Student: The target is a DUF1883 domain-containing protein from Hafnia, possibly just one domain of it.

Target sequence: MCHSRQYLKAGCSFKITCSQPIVVLVMSDTNLLSYNSGRGANYYGGFFTHFPAILEVPCDGHWNVLLETREFPMRKFQYSIDIIHEKEVSEI

Starting design, an 85-residue minibinder: NKEEIEAAKEYAEWAFEKIEKLMSDDEEELREIIKRLREALKEDAVKELEELEVKLKNVEVKNGAIKFYTKLLLEILRKYRKFMQ

Where does the binder sit?

Tutor: Its first and fourth helices cover the target's strand residues I22, V23 and L25, helical Y35, and loops including P21, Y43, F47 and E68. All structures and outcomes here are model predictions, with no binding measured. Edited positions belong to the binder, and the residues they touch belong to the target.

Student: What about E to I at position 75 and F to Y at position 83, both in helix 4? The glutamate touches G46 and F47, hydrogen-bonding to F47's backbone; the phenylalanine rests on T49.

Tutor: This variant is expected to reduce affinity. The tyrosine adds a hydrogen bond to T49, but isoleucine cannot make the backbone bond, possibly the greater loss. The starting sequence remains the working design.

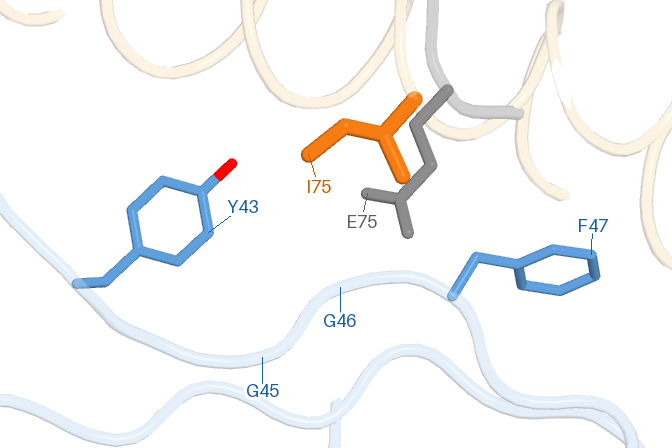
E to I at position 75 near target Y43, G46 and F47, with the old side chain gray, the new orange and target residues blue. These views use one predicted model apiece and draw its polar contacts as dashes; the description keeps to bonds found in a majority of the models.

Student: And E to H at position 75, with K to Y at position 79? That lysine also touches F47 and bonds to its backbone.

Tutor: The pair is computed to be strongly unfavorable. Histidine keeps its backbone bond, while tyrosine bonds to T49 instead of F47. Losing the lysine's bond or the acidic side chain may be responsible.

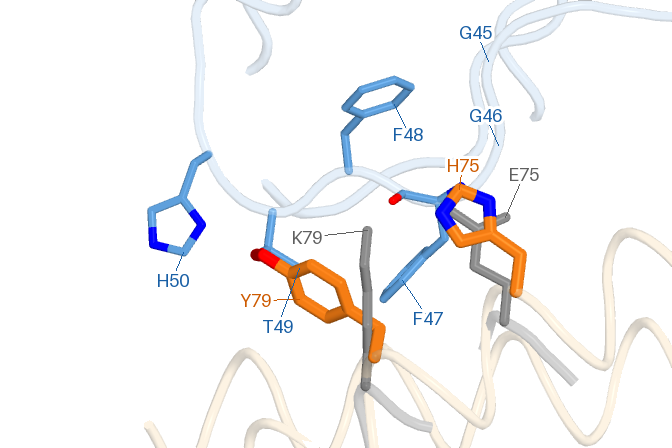
E to H at position 75 and K to Y at position 79, along target G45 through H50.

Student: Suppose we take A to N at position 8, in helix 1, and L to F at position 72, in helix 4. Alanine meets F47; leucine contacts V23, L25, Y43 and G46.

Tutor: Expect sharply reduced affinity, with no reliable binding arrangement predicted. Either larger residue could crowd this mostly nonpolar surface.

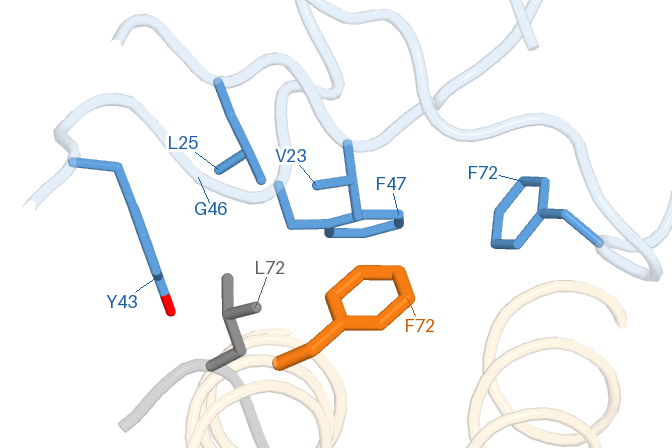
L to F at position 72, with target V23, L25, Y43 and F47.

Student: How about E to Y at position 10 and A to I at position 65? The glutamate only grazes R70 and F72, and the alanine the G38 to G40 loop.

Tutor: They are computed to be highly unfavorable. Tyrosine packs against R70 and F72, with a backbone hydrogen bond to R70, and isoleucine reaches G38 and R39. The binder's Y11 loses target F72, so the additions may displace existing packing.

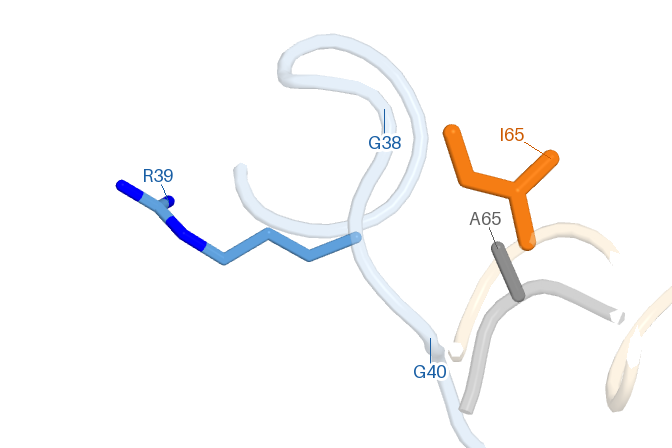
A to I at position 65, beside target G38, R39 and G40.

Student: What of W to Y at position 14 and I to L at position 76? Tryptophan lies against E68 and R70, isoleucine against F47.

Tutor: Affinity is expected to fall greatly. Leucine retains F47, but tyrosine only brushes the target, and binder positions 72 and 75 lose G46. The broader tryptophan ring probably covers its patch better.

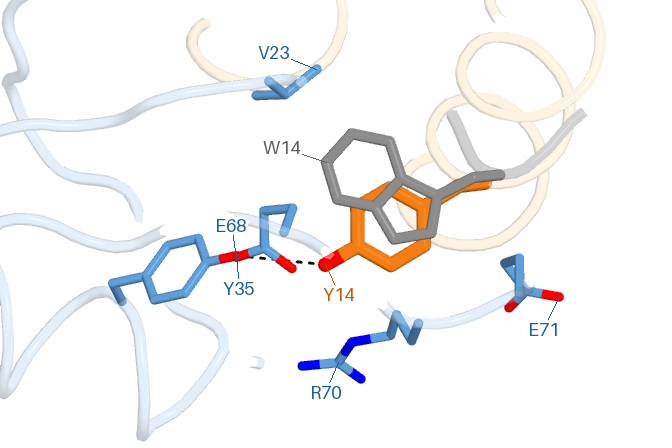
W to Y at position 14, near target Y35, E68, R70 and E71.

Student: Consider Y to H at position 69, which contacts Y35, and K to R at position 79, which bonds to F47.

Tutor: The computed effect is very unfavorable. The binder shifts, histidine leaves Y35, and arginine finds no lasting contact. Keeping the positive charge does not appear sufficient to preserve the lysine's bond.

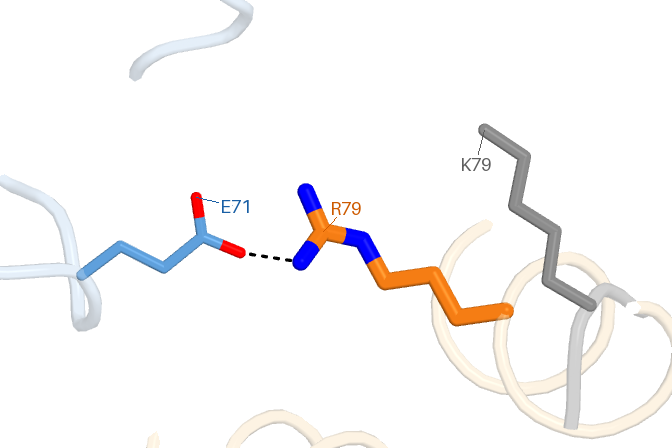
K to R at position 79 with target E71, the old binder superimposed on the new pose.

Student: What happens with E to K at position 10, at the interface's edge, and F to W at position 68? Phenylalanine touches L25, Y35, A41 and Y43.

Tutor: These are expected to reduce affinity. Lysine reaches target F72, but tryptophan keeps only L25 and Y43, and the binder's K71 loses Y43. The larger ring may fit this hollow poorly.

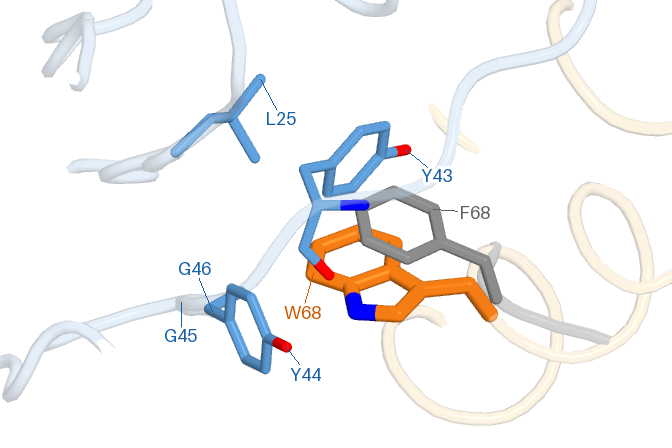
F to W at position 68 near target L25 and Y43, the old binder superimposed on the new pose.

Student: And N to K at position 58, in helix 3 without a persistent contact, plus E to S at position 75, the acid bonded to F47?

Tutor: That is computed to be unfavorable. Lysine stays off the target, and serine seems too short for the backbone bond. The binder's Y11 also loses packing against target E68 and F72.

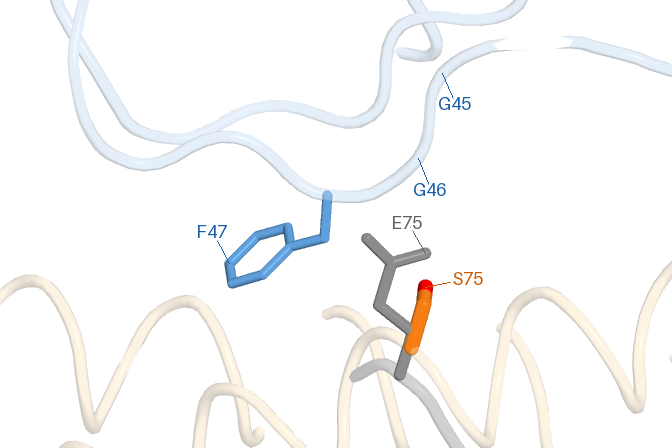
E to S at position 75, beside target G45, G46 and F47.

Student: Take F to Y at position 68 and L to D at position 72. Both old residues cover L25 and Y43.

Tutor: A large reduction in affinity is expected, and the model cannot place the binder with confidence. Burying a charge against nonpolar residues is probably costly, though the added hydroxyl could contribute.

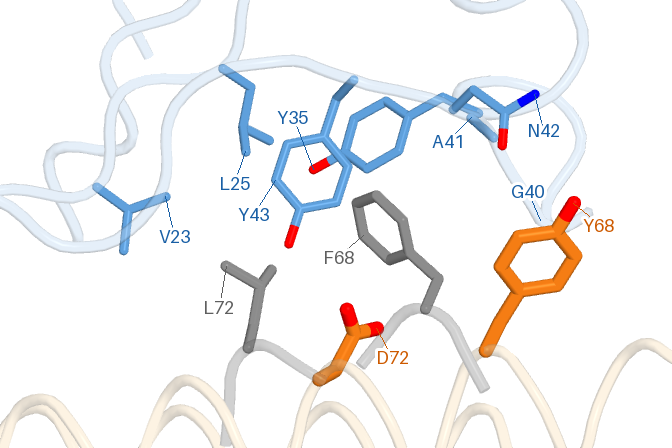
F to Y at position 68 and L to D at position 72 near target V23, L25, Y35 and Y43, the variant overlaid on the earlier pose.

Student: What about E to I at position 10, skimming R70 and F72, with L to F at position 72, over V23 and L25?

Tutor: This is computed to be unfavorable. Isoleucine packs against R70 and F72, and phenylalanine keeps all of leucine's partners, so contacts don't explain the decline. Since the binder docks here, asparagine at position 8 becomes the likelier cause of the earlier undocking.

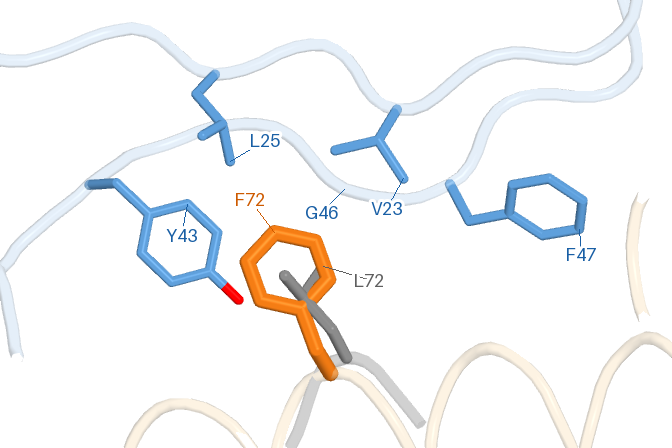
L to F at position 72, among target V23, L25, Y43, G46 and F47.

Student: And Y to L at position 11 with E to L at position 75? Tyrosine touches I22, V23, F47, E68, R70 and F72, bonding to E68's backbone; glutamate bonds to F47's.

Tutor: Together they are expected to reduce affinity substantially. Leucine at position 11 retains I22, V23 and F47, but both backbone bonds vanish. A new salt bridge from binder E17 to target R70 apparently cannot compensate.

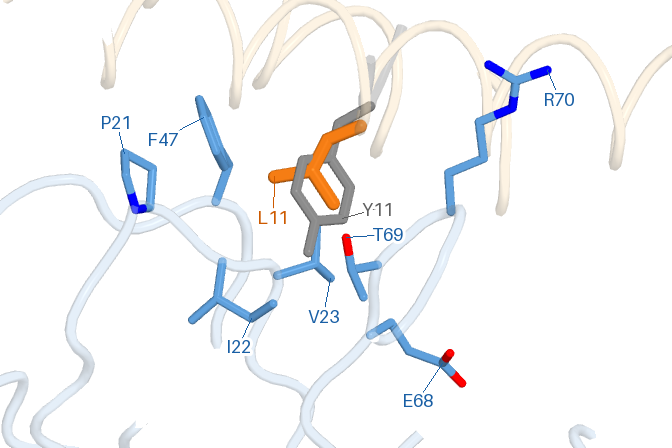
Y to L at position 11, with target I22, V23, F47 and E68.

Student: How about A to I at position 7, which touches P21, and E to D at position 75, against G46 and F47?

Tutor: These are expected to enhance affinity, and both enter the working design. Isoleucine spreads across Q20, P21 and R75, aspartate keeps the F47 backbone bond, and binder E10 gains a salt bridge to target R75. Fuller nonpolar packing or a shorter, less floppy acid could explain it.

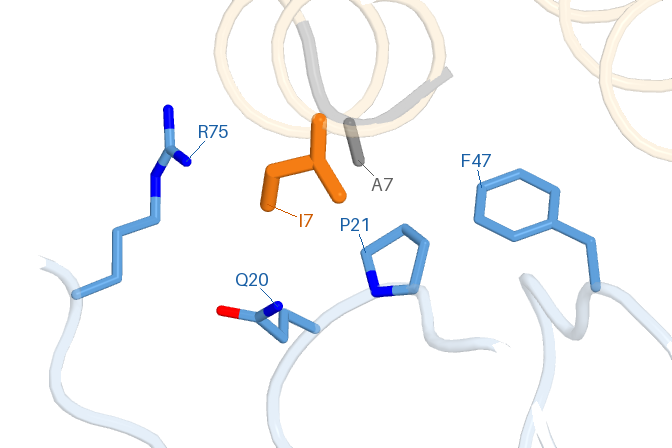
A to I at position 7, beside target Q20, P21, F47 and R75.

Student: What of E to D at position 4, now against P21, and F to M at position 68, against L25, Y35, A41 and Y43?

Tutor: The variant is computed to be favorable and becomes the working design. Aspartate keeps P21, and methionine keeps all but L25. Its flexible, unbranched chain may settle into the hollow more easily than a ring.

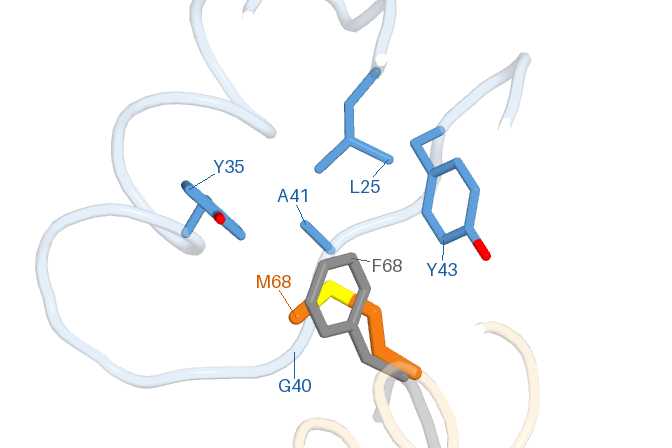
F to M at position 68, among target L25, Y35, A41 and Y43.

Student: Suppose we take Y to K at position 11 and E to R at position 17. Tyrosine spans I22, V23, F47 and F72 while bonding to E68; glutamate sits near similarly charged E71.

Tutor: The expected result is reduced affinity. Arginine removes that charge pairing but makes no stable contact. Lysine keeps the E68 bond yet packs only against F47, suggesting the ring matters too.

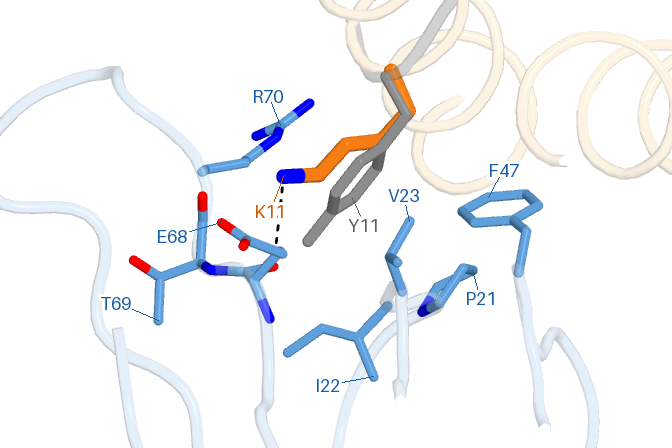
Y to K at position 11, with target I22, V23, F47 and E68.

Student: And D to E at position 4, touching P21, with R to Q at position 78, which has no regular partner?

Tutor: Computed affinity is essentially unchanged, so the working design stays. Glutamate still meets P21, and glutamine remains free. Either acid seems acceptable, pointing to methionine as the likely source of the preceding gain.

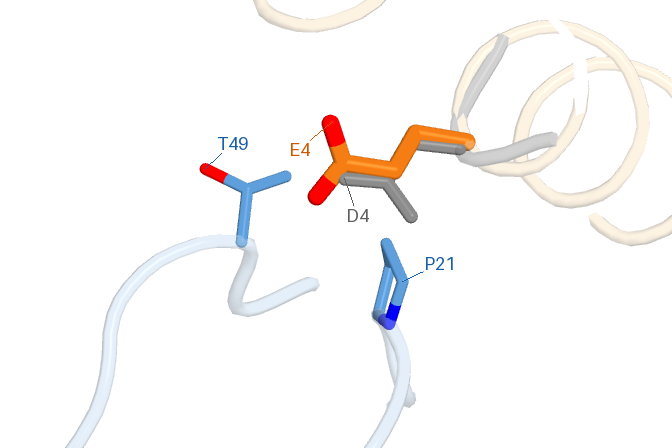
D to E at position 4, near target P21 and T49.

Student: What about Y to H at position 11, spanning I22 to F72, and A to T at position 65, now against R39?

Tutor: They are computed to be unfavorable, although threonine bonds to the backbone of G38, R39 and G40. Histidine keeps the E68 bond but loses I22 and F72, perhaps because its ring is smaller.

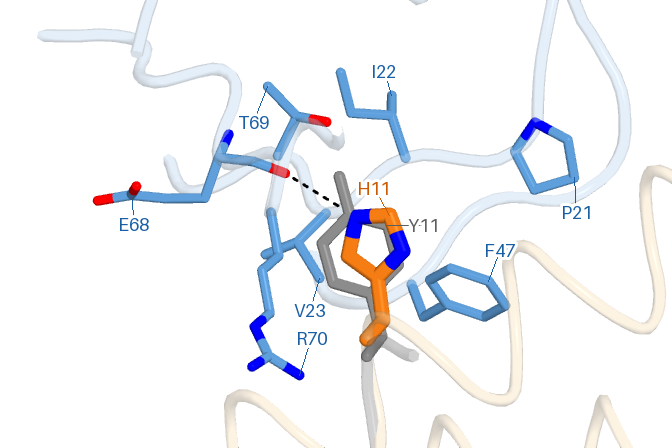
Y to H at position 11, with target I22, V23, F47 and E68.

Student: Consider Y to W at position 11 and D to I at position 75. The old residues bond to the backbones of E68 and F47, respectively.

Tutor: This is expected to reduce affinity markedly. Both new residues pack widely, but the binder shifts and both bonds disappear. Extra nonpolar contact seems a poor substitute for them.

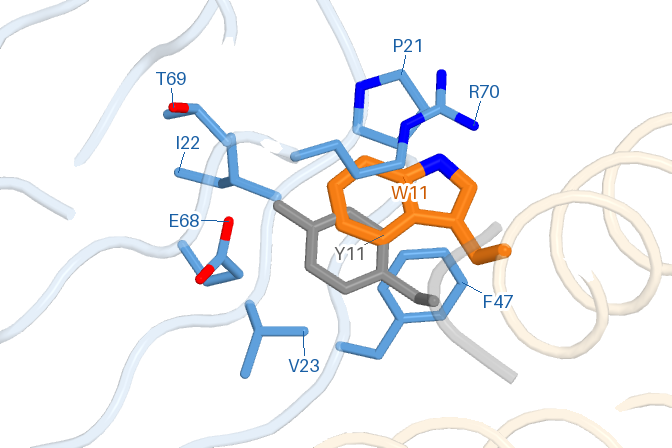
Y to W at position 11, among target P21, V23, F47, E68 and R70.

Student: And I to F at position 76, on F47, with F to Y at position 83, on T49?

Tutor: The pair is computed to be very unfavorable. Both keep their partners, while binder W14 loses target F72. The contacts leave so large a drop unexplained.

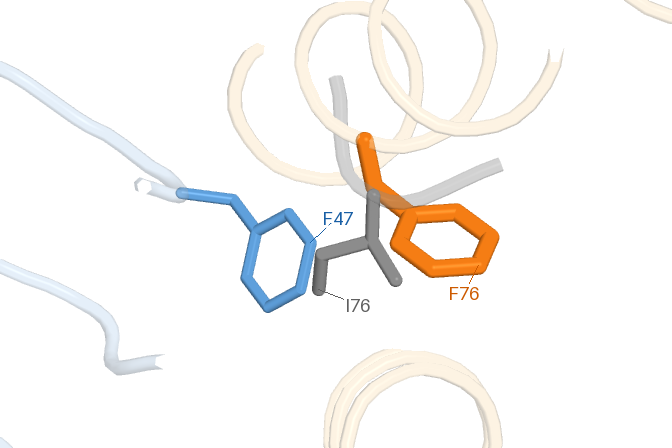
I to F at position 76, beside target F47.

Student: How about M to I at position 68, touching Y35, A41 and Y43, and Y to W at position 69, now just brushing Y35?

Tutor: These are expected to reduce affinity. Tryptophan packs against Y35, but isoleucine trades Y35 for G40, and binder W14 moves off target F72. A branched chain may suit this hollow less well.

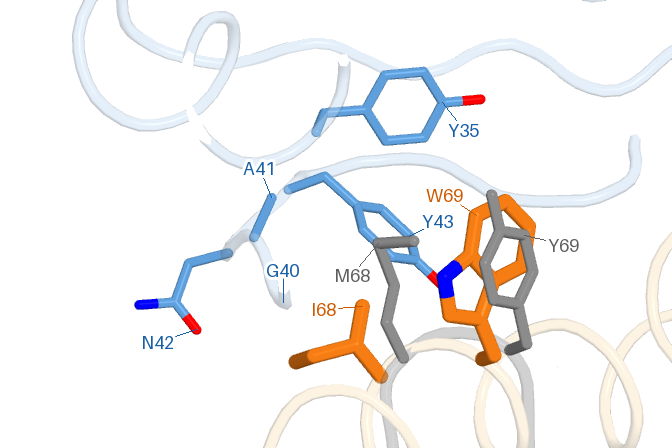
M to I at position 68 and Y to W at position 69, near target Y35, G40, A41 and Y43.

Student: Which design comes out best overall?

Tutor: The one carrying E to D at position 4, A to I at position 7, F to M at position 68 and E to D at position 75. It is expected to enhance affinity greatly over the start, with a confidently predicted interface.

Its sequence: NKEDIEIAKEYAEWAFEKIEKLMSDDEEELREIIKRLREALKEDAVKELEELEVKLKNVEVKNGAIKMYTKLLLDILRKYRKFMQ

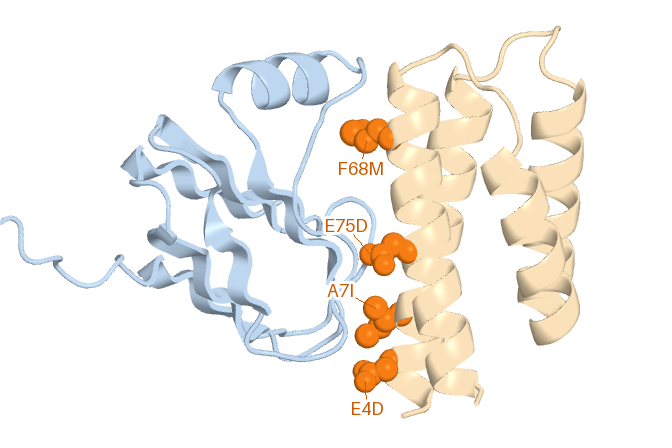
The final complex, target pale blue and binder pale orange, with side chains that differ from the start as orange spheres.

Student: What does this target want from a binder?

Tutor: The predictions favor nonpolar packing anchored by hydrogen bonds to the target's backbone, although paired edits make individual preferences tentative. In helix 1, they favor tyrosine at position 11, covering I22, V23 and F47 while bonding to E68. Around it go isoleucine at position 7 over P21, small alanine at 8 against F47, and broad tryptophan at 14.

In helix 4, they favor flexible methionine at position 68 between Y35 and Y43, leucine at 72 and isoleucine at 76. Aspartate at 75 and lysine at 79 hold F47's backbone.

They disfavor charge at position 72, nonpolar replacements at 75, larger rings at 68 and 76, and trading the backbone bonds for more bulk.